# Minibinder mutations against a Lachnospiraceae precorrin-2 dehydrogenase

The target was precorrin-2 dehydrogenase from Lachnospiraceae, or possibly one domain of it. The binder was an 84-residue helical miniprotein. Nothing was measured in the lab: all structures and outcomes are computed predictions.

Target sequence: MAKYFPLFIDISKKTFLVVGAGNISARRVLKLKEFGCKIIVVAKTISATIMDLEDEKLILKERAYDITDIEDADYVIAATNDKELNEKIVWDCNKEGIPVNDASNYKNCDFYFPGIVTEDEMVIGVTSSGSNHKLARRVAGAIRYNIKEIVSKCKKEQESDTKQEEFD

Starting binder: GRRFKREDILEAIEIARQEVDRLEAEGMPPDEVKRARHALDELDALARERPDIPAAELYQEIYLRLDDPGLFNSLVETLHQLAQ

The site was helical and had three parts. Target N23, R27, L30, K31, K33 and E34 formed a largely charged stretch around one leucine. A48, T49, D52 and L53 formed a second patch, and R137, R138, G141, A142, R144 and Y145 a third, rich in arginine. Binder helices 3 and 4 covered the first two parts, while helix 2 and the loop after helix 3 faced the third.

Each mutant was built on and compared with the reference, the best design up to that point. Mutations always refer to the binder.

## R35P, A56Q, Y63F

Introducing R35P, A56Q and Y63F lowered the predicted affinity. In helix 2, R35 had rested against target G141 and Y145, whereas proline made no lasting contact and may have strained the helix. In helix 3, Q56 kept target L53 and added K33, and F63 kept the tyrosine's contacts with R27, L30 and K31. Binder D31 also gained a salt bridge to target R138. Position 35 showed the clearest loss, although it was not tested alone.

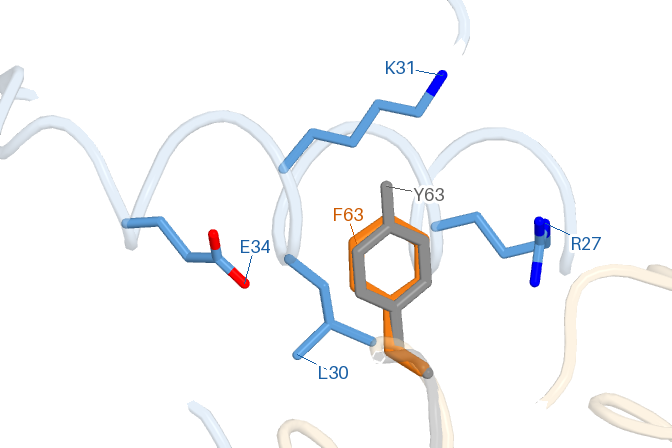
Y63F near target R27, L30, K31 and E34, with the old side chain in gray, the new one in orange and target residues in blue. Dashes in these pictures mark polar contacts in a single prediction; the discussion ignores those that don't recur across predictions.

## E32Q, Q60N, Y63Q

For the E32Q, Q60N, Y63Q mutant, computed affinity declined. Neutralizing E32 in helix 2 removed its salt bridge to target R138. Q60 had hydrogen-bonded to target E34 and the L30 backbone, but asparagine, one carbon shorter, hardly reached either. Q63 kept L30 and gained a hydrogen bond to E34 while giving up R27 and K31. Binder Y59 also lost touch with target L53.

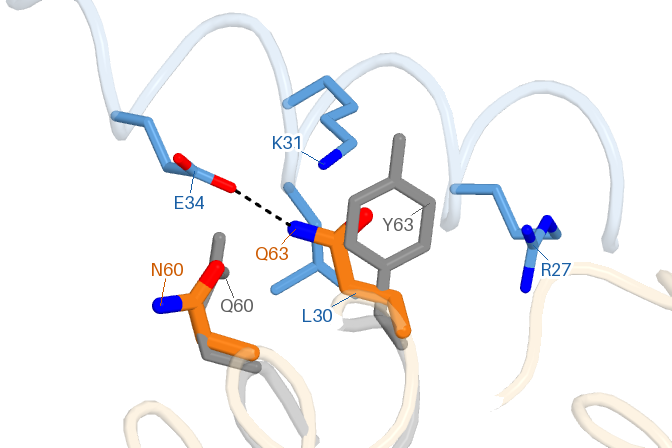
Y63Q and Q60N beside target R27, L30, K31 and E34.

## H38N, P69R

H38N with P69R gave a poorer binder in the prediction. The H38 ring in helix 2 had lain against target Y145, which asparagine only grazed. P69 in helix 4 had contacted target R27 and R137, and arginine kept only R27. A positive charge between two target arginines was plausibly a poor fit.

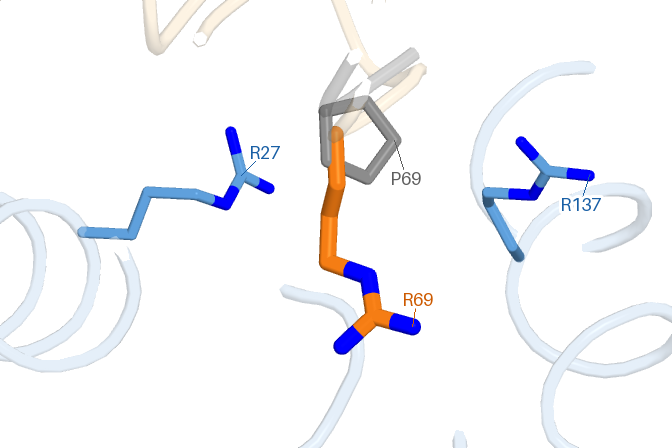
P69R with target R27 and R137.

## Q60L, F72I

The modelled complex bearing Q60L and F72I was likely much looser than the reference. Leucine lay against target K31 and E34 but could not make the hydrogen bonds of Q60. In helix 4, F72 had covered target R27 and L30, whereas isoleucine scarcely met R27. Both positions thus let go of L30, and the binder shifted. Y63 found new hydrogen bonds to target N23 and R137, but E32 lost target R138, and R35 left G141 and came near the like charge of R138.

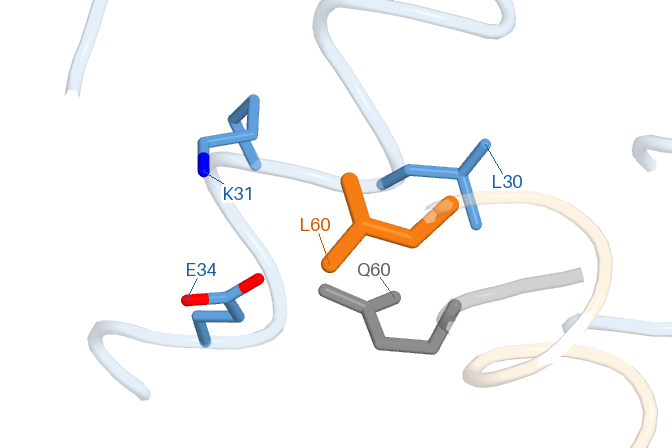
Q60L next to target L30, K31 and E34.

## Y59P, H80R

After Y59P and H80R, expected affinity was far lower. In helix 3, Y59 had spanned target L30, T49, D52 and L53 and hydrogen-bonded to D52. In helix 4, H80 had touched target A48 and hydrogen-bonded to T49. The mutant could not be placed reliably, so its contacts were unknown. Proline probably both removed the ring's packing and disturbed helix 3.

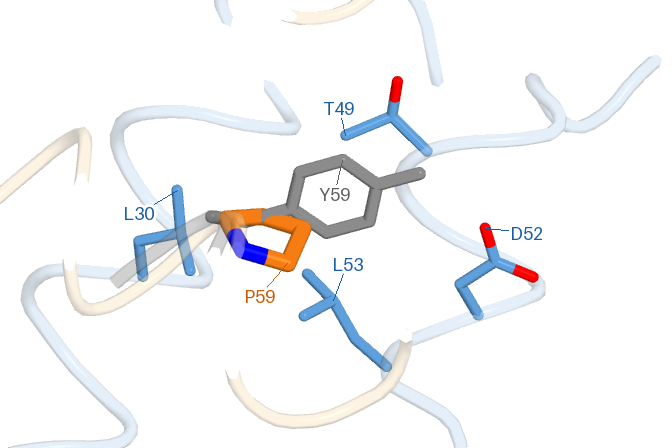
Y59P with target L30, T49, D52 and L53.

## E32M, Y59V, N73Q

Predicted binding deteriorated sharply after E32M, Y59V and N73Q. Uncharged M32 could not form the salt bridge to target R138. The small V59 kept target D52 and L53 but lost L30, T49 and the hydrogen bond. In helix 4, Q73 turned a contact with target N23 into a hydrogen bond, and H80 gained one to D52. These did not offset the losses, which included binder R2's packing against D52 and R35's against G141.

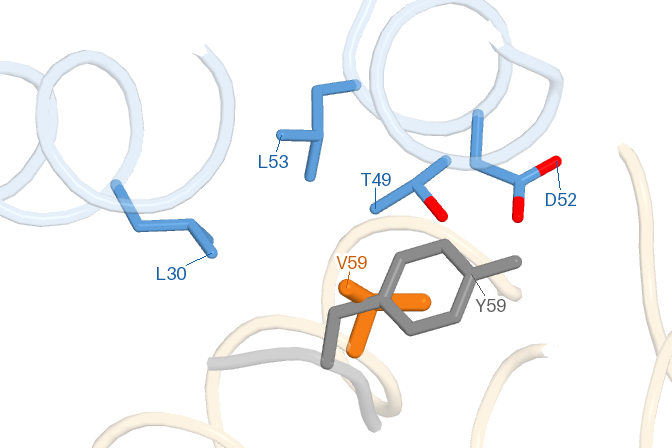
Y59V among target L30, T49, D52 and L53.

## Y59R, P69E

Introducing Y59R and P69E greatly reduced the computed affinity. On charge alone, arginine might have suited target D52, and glutamate target R27 and R137, but no dependable binding mode emerged. With no contacts to inspect, one possible explanation was that a flexible, charged chain could not replace a ring lying against target L30 and L53.

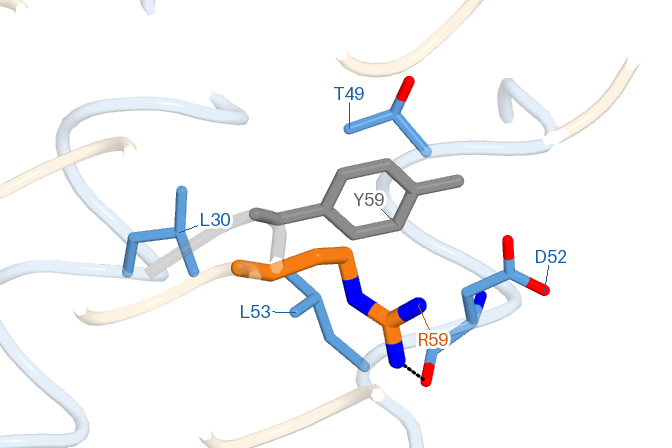
Y59R with target L30, T49, D52 and L53.

## E32A, A56G, Y59F

For the E32A, A56G, Y59F mutant, predicted affinity fell. A32 lost target R138. G56 exchanged alanine's packing against target L53 for a backbone hydrogen bond with D52, and glycine also tends to weaken helices. F59 retained T49, D52 and L53 but lost L30 and, lacking a hydroxyl, the hydrogen bond to D52. Binder H80 gained a hydrogen bond to that aspartate.

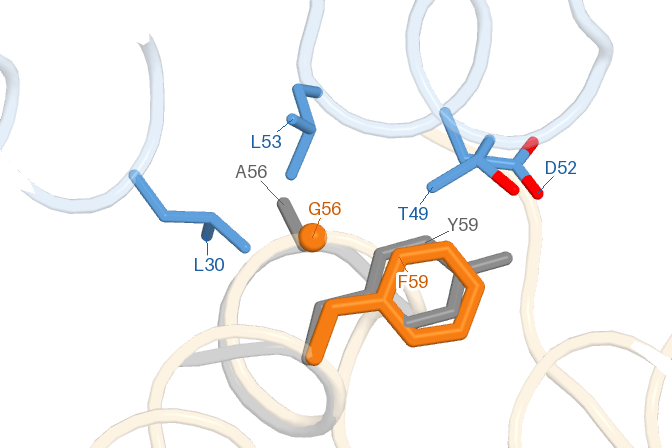
Y59F and A56G near target L30, T49, D52 and L53.

## D8N, N73D

D8N with N73D gave a better binder in the prediction. Position 8 in helix 1 had no lasting target contact before or after. D73 kept the asparagine's contact with target N23 and added a salt bridge to R27. Gaining a complementary charge without changing shape was the likelier cause, though the mutations were not separated. Both were carried forward in the new reference.

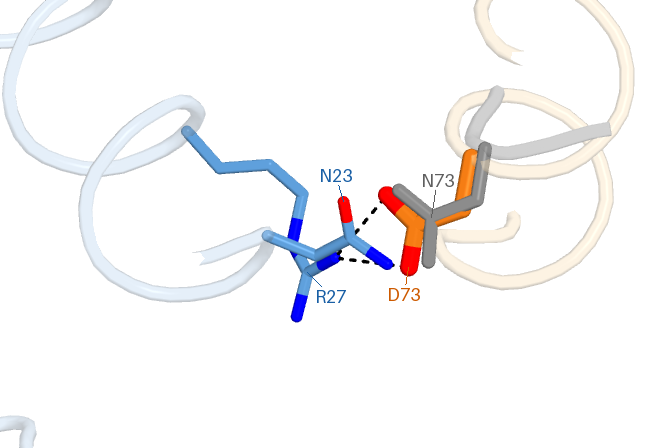
N73D beside target N23 and R27.

## P69A, D73V

The complex bearing P69A and D73V was predicted to be looser than the reference. A69 kept target R27 but lost R137. V73 still touched target N23 but could not pair with R27, consistent with the charge at this position being useful. Binder H80 also traded its hydrogen bond to target T49 for simple packing.

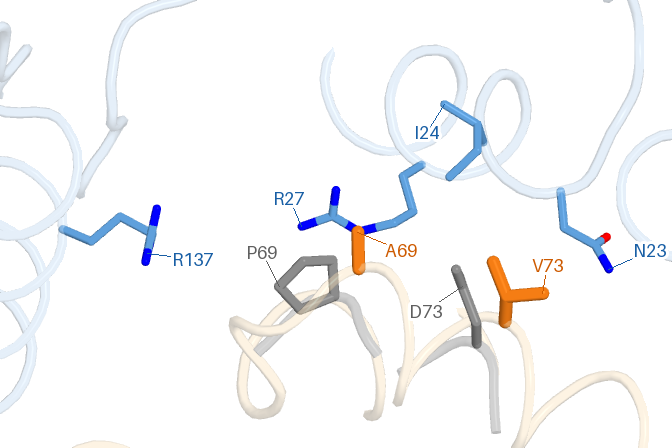
D73V and P69A with target N23, I24, R27 and R137.

## E32D, R35E

After E32D and R35E, modelled affinity was much lower. The shorter D32 kept the salt bridge to target R138 but not the packing. E35 lost target Y145 and only brushed G141, and H80 again lost its hydrogen bond to T49. Extra negative charge might have seemed suited to this basic patch, but the reach of the original side chains apparently mattered more.

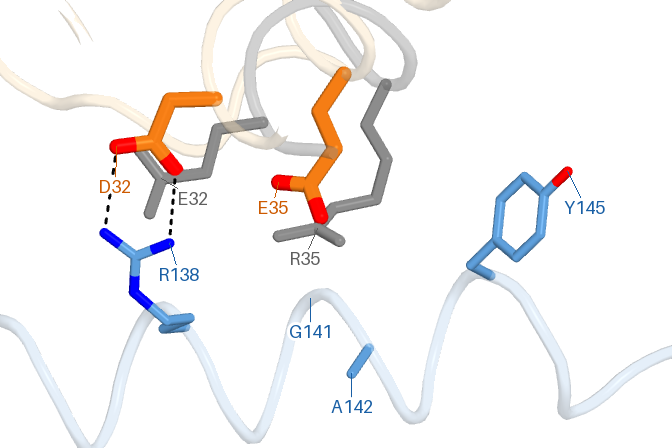
E32D and R35E facing target R138, G141, A142 and Y145.

## Y59L, D73Q, H80E

Computed binding worsened greatly after Y59L, D73Q and H80E. L59 held target T49 and L53 but lost L30 and D52. Q73 touched N23 without the R27 salt bridge. E80 gave up A48 and T49 and placed a negative charge near target D52, probably a repulsive pairing. Binder R2 also stopped packing against D52.

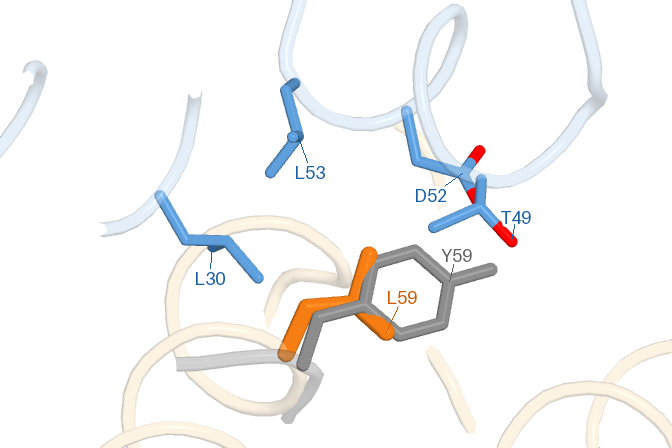
Y59L with target L30, T49, D52 and L53.

## R2F, H80Y

Introducing R2F and H80Y sharply decreased the predicted affinity. R2, in the N-terminal loop, had formed a salt bridge with target D52, which phenylalanine cannot do. Tyrosine may have been too bulky for the place H80 held by target A48 and T49. Both explanations were tentative, since the mutant could not be positioned with confidence.

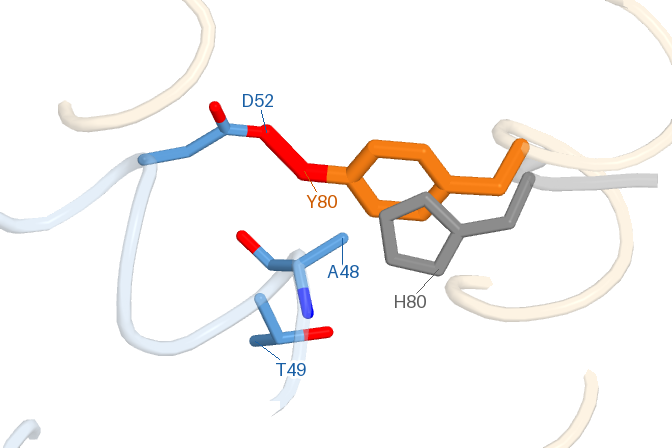
H80Y near target A48, T49 and D52.

## Y63D, L64R, H80Q

For the Y63D, L64R, H80Q mutant, expected affinity improved. D63 lost the tyrosine's contact with target R27, kept L30 and K31, and replaced a hydrogen bond to K31 with a salt bridge. It also sat near the like charge of target E34. Next to it in helix 3, L64 had only skimmed E34 and R144. R64 formed a salt bridge with E34, perhaps easing that repulsion, and its backbone hydrogen-bonded to R144. Q80 lost A48 but preserved the hydrogen bond to T49.

The paired charges plausibly explained the gain, although no mutation was isolated. All three were carried forward in the new reference.

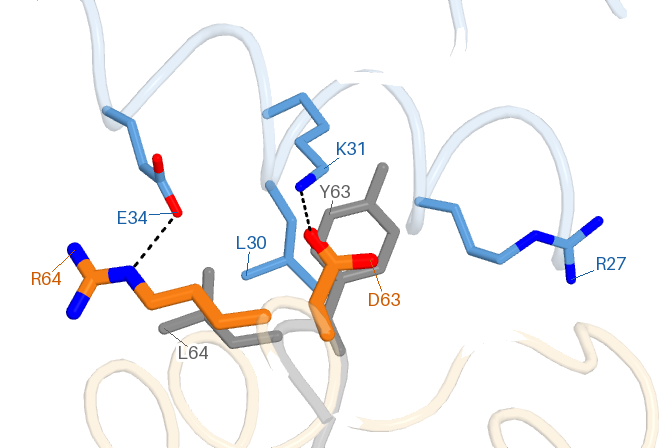
Y63D and L64R beside target R27, L30, K31 and E34.

## R2Y, K34R, D67Y

R2Y, K34R and D67Y together gave a much poorer predicted binder. Y2 lost the salt bridge to target D52. In the loop after helix 3, Y67 kept target G141 but lost the salt bridge to R144. Binder position 34, in helix 2, made only marginal contact with target Y145 as either residue. Binder R35 also left G141, and Q80 switched its hydrogen bond from T49 to D52. The two broken charge pairs were the likeliest cause.

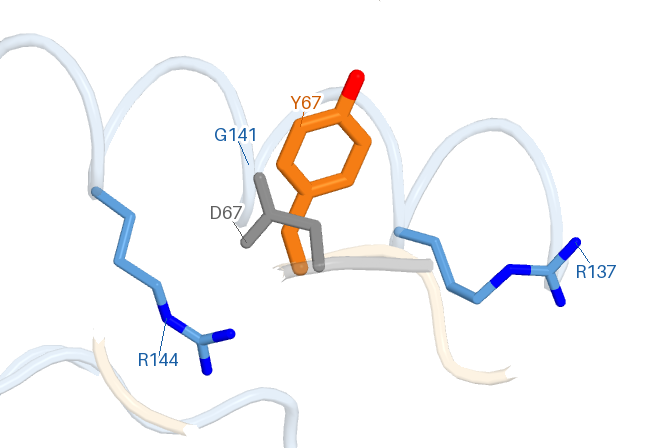
D67Y with target R137, G141 and R144.

## D67E, F72H

The modelled complex bearing D67E and F72H was likely looser than the reference. E67 still touched target G141 but lost the R144 salt bridge despite keeping its charge, suggesting that length mattered. The more polar H72 kept target R27 but lost L30. Binder Q80 gained a hydrogen bond to target D52.

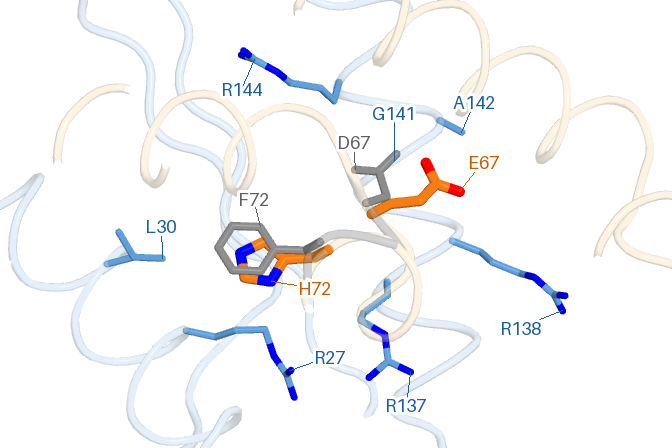
D67E and F72H with target R27, L30, R137, R138, G141, A142 and R144.

## R2K, R64F

After R2K and R64F, predicted affinity was far lower. K2 kept the salt bridge to target D52 but lost arginine's packing against it. F64 kept the backbone hydrogen bond to target R144 but lost the salt bridge to E34. That may have left binder D63 facing E34 with no positive charge to compensate.

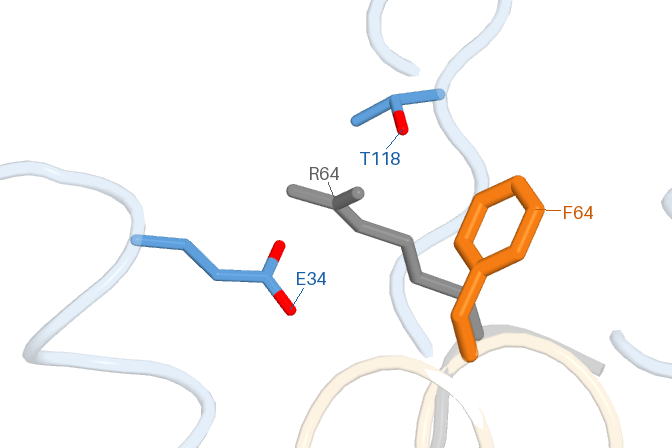
R64F with target E34 and T118.

## The resulting design

The best design carried D8N, Y63D, L64R, N73D and H80Q. It was predicted to bind better than the starting binder, and its interface was modelled with confidence.

Final binder: GRRFKRENILEAIEIARQEVDRLEAEGMPPDEVKRARHALDELDALARERPDIPAAELYQEIDRRLDDPGLFDSLVETLQQLAQ

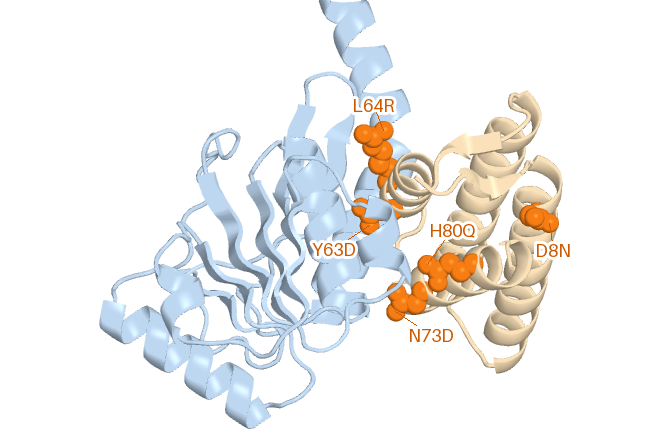
The whole complex, with the target in pale blue, the binder in pale orange and side chains that differ from the start as orange spheres.

## What this target wants from a binder

These preferences were inferred from mutations made in groups. The predictions favored a core around target L30, with binder Y59 spanning L30, T49, D52 and L53, supported by F72 and Q60. Every mutant that replaced Y59 fared worse, and the one that kept an aromatic ring there declined least.

Around that core, they favored matched charges of suitable length: binder R2 with target D52, E32 with R138, D67 with R144, D73 with R27, and the neighboring D63 and R64 with K31 and E34. They also favored R35 and H38 against target Y145, P69 against R27 and R137, and glutamine or histidine at position 80 to hydrogen-bond with T49.

The predictions argued against shrinking the core side chains, adding proline within helices 2 and 3, neutralizing paired charges, and putting a charged or larger aromatic residue at position 80. Even the charge-preserving R2K, E32D and D67E each lost a contact and appeared only in mutants predicted to bind less well.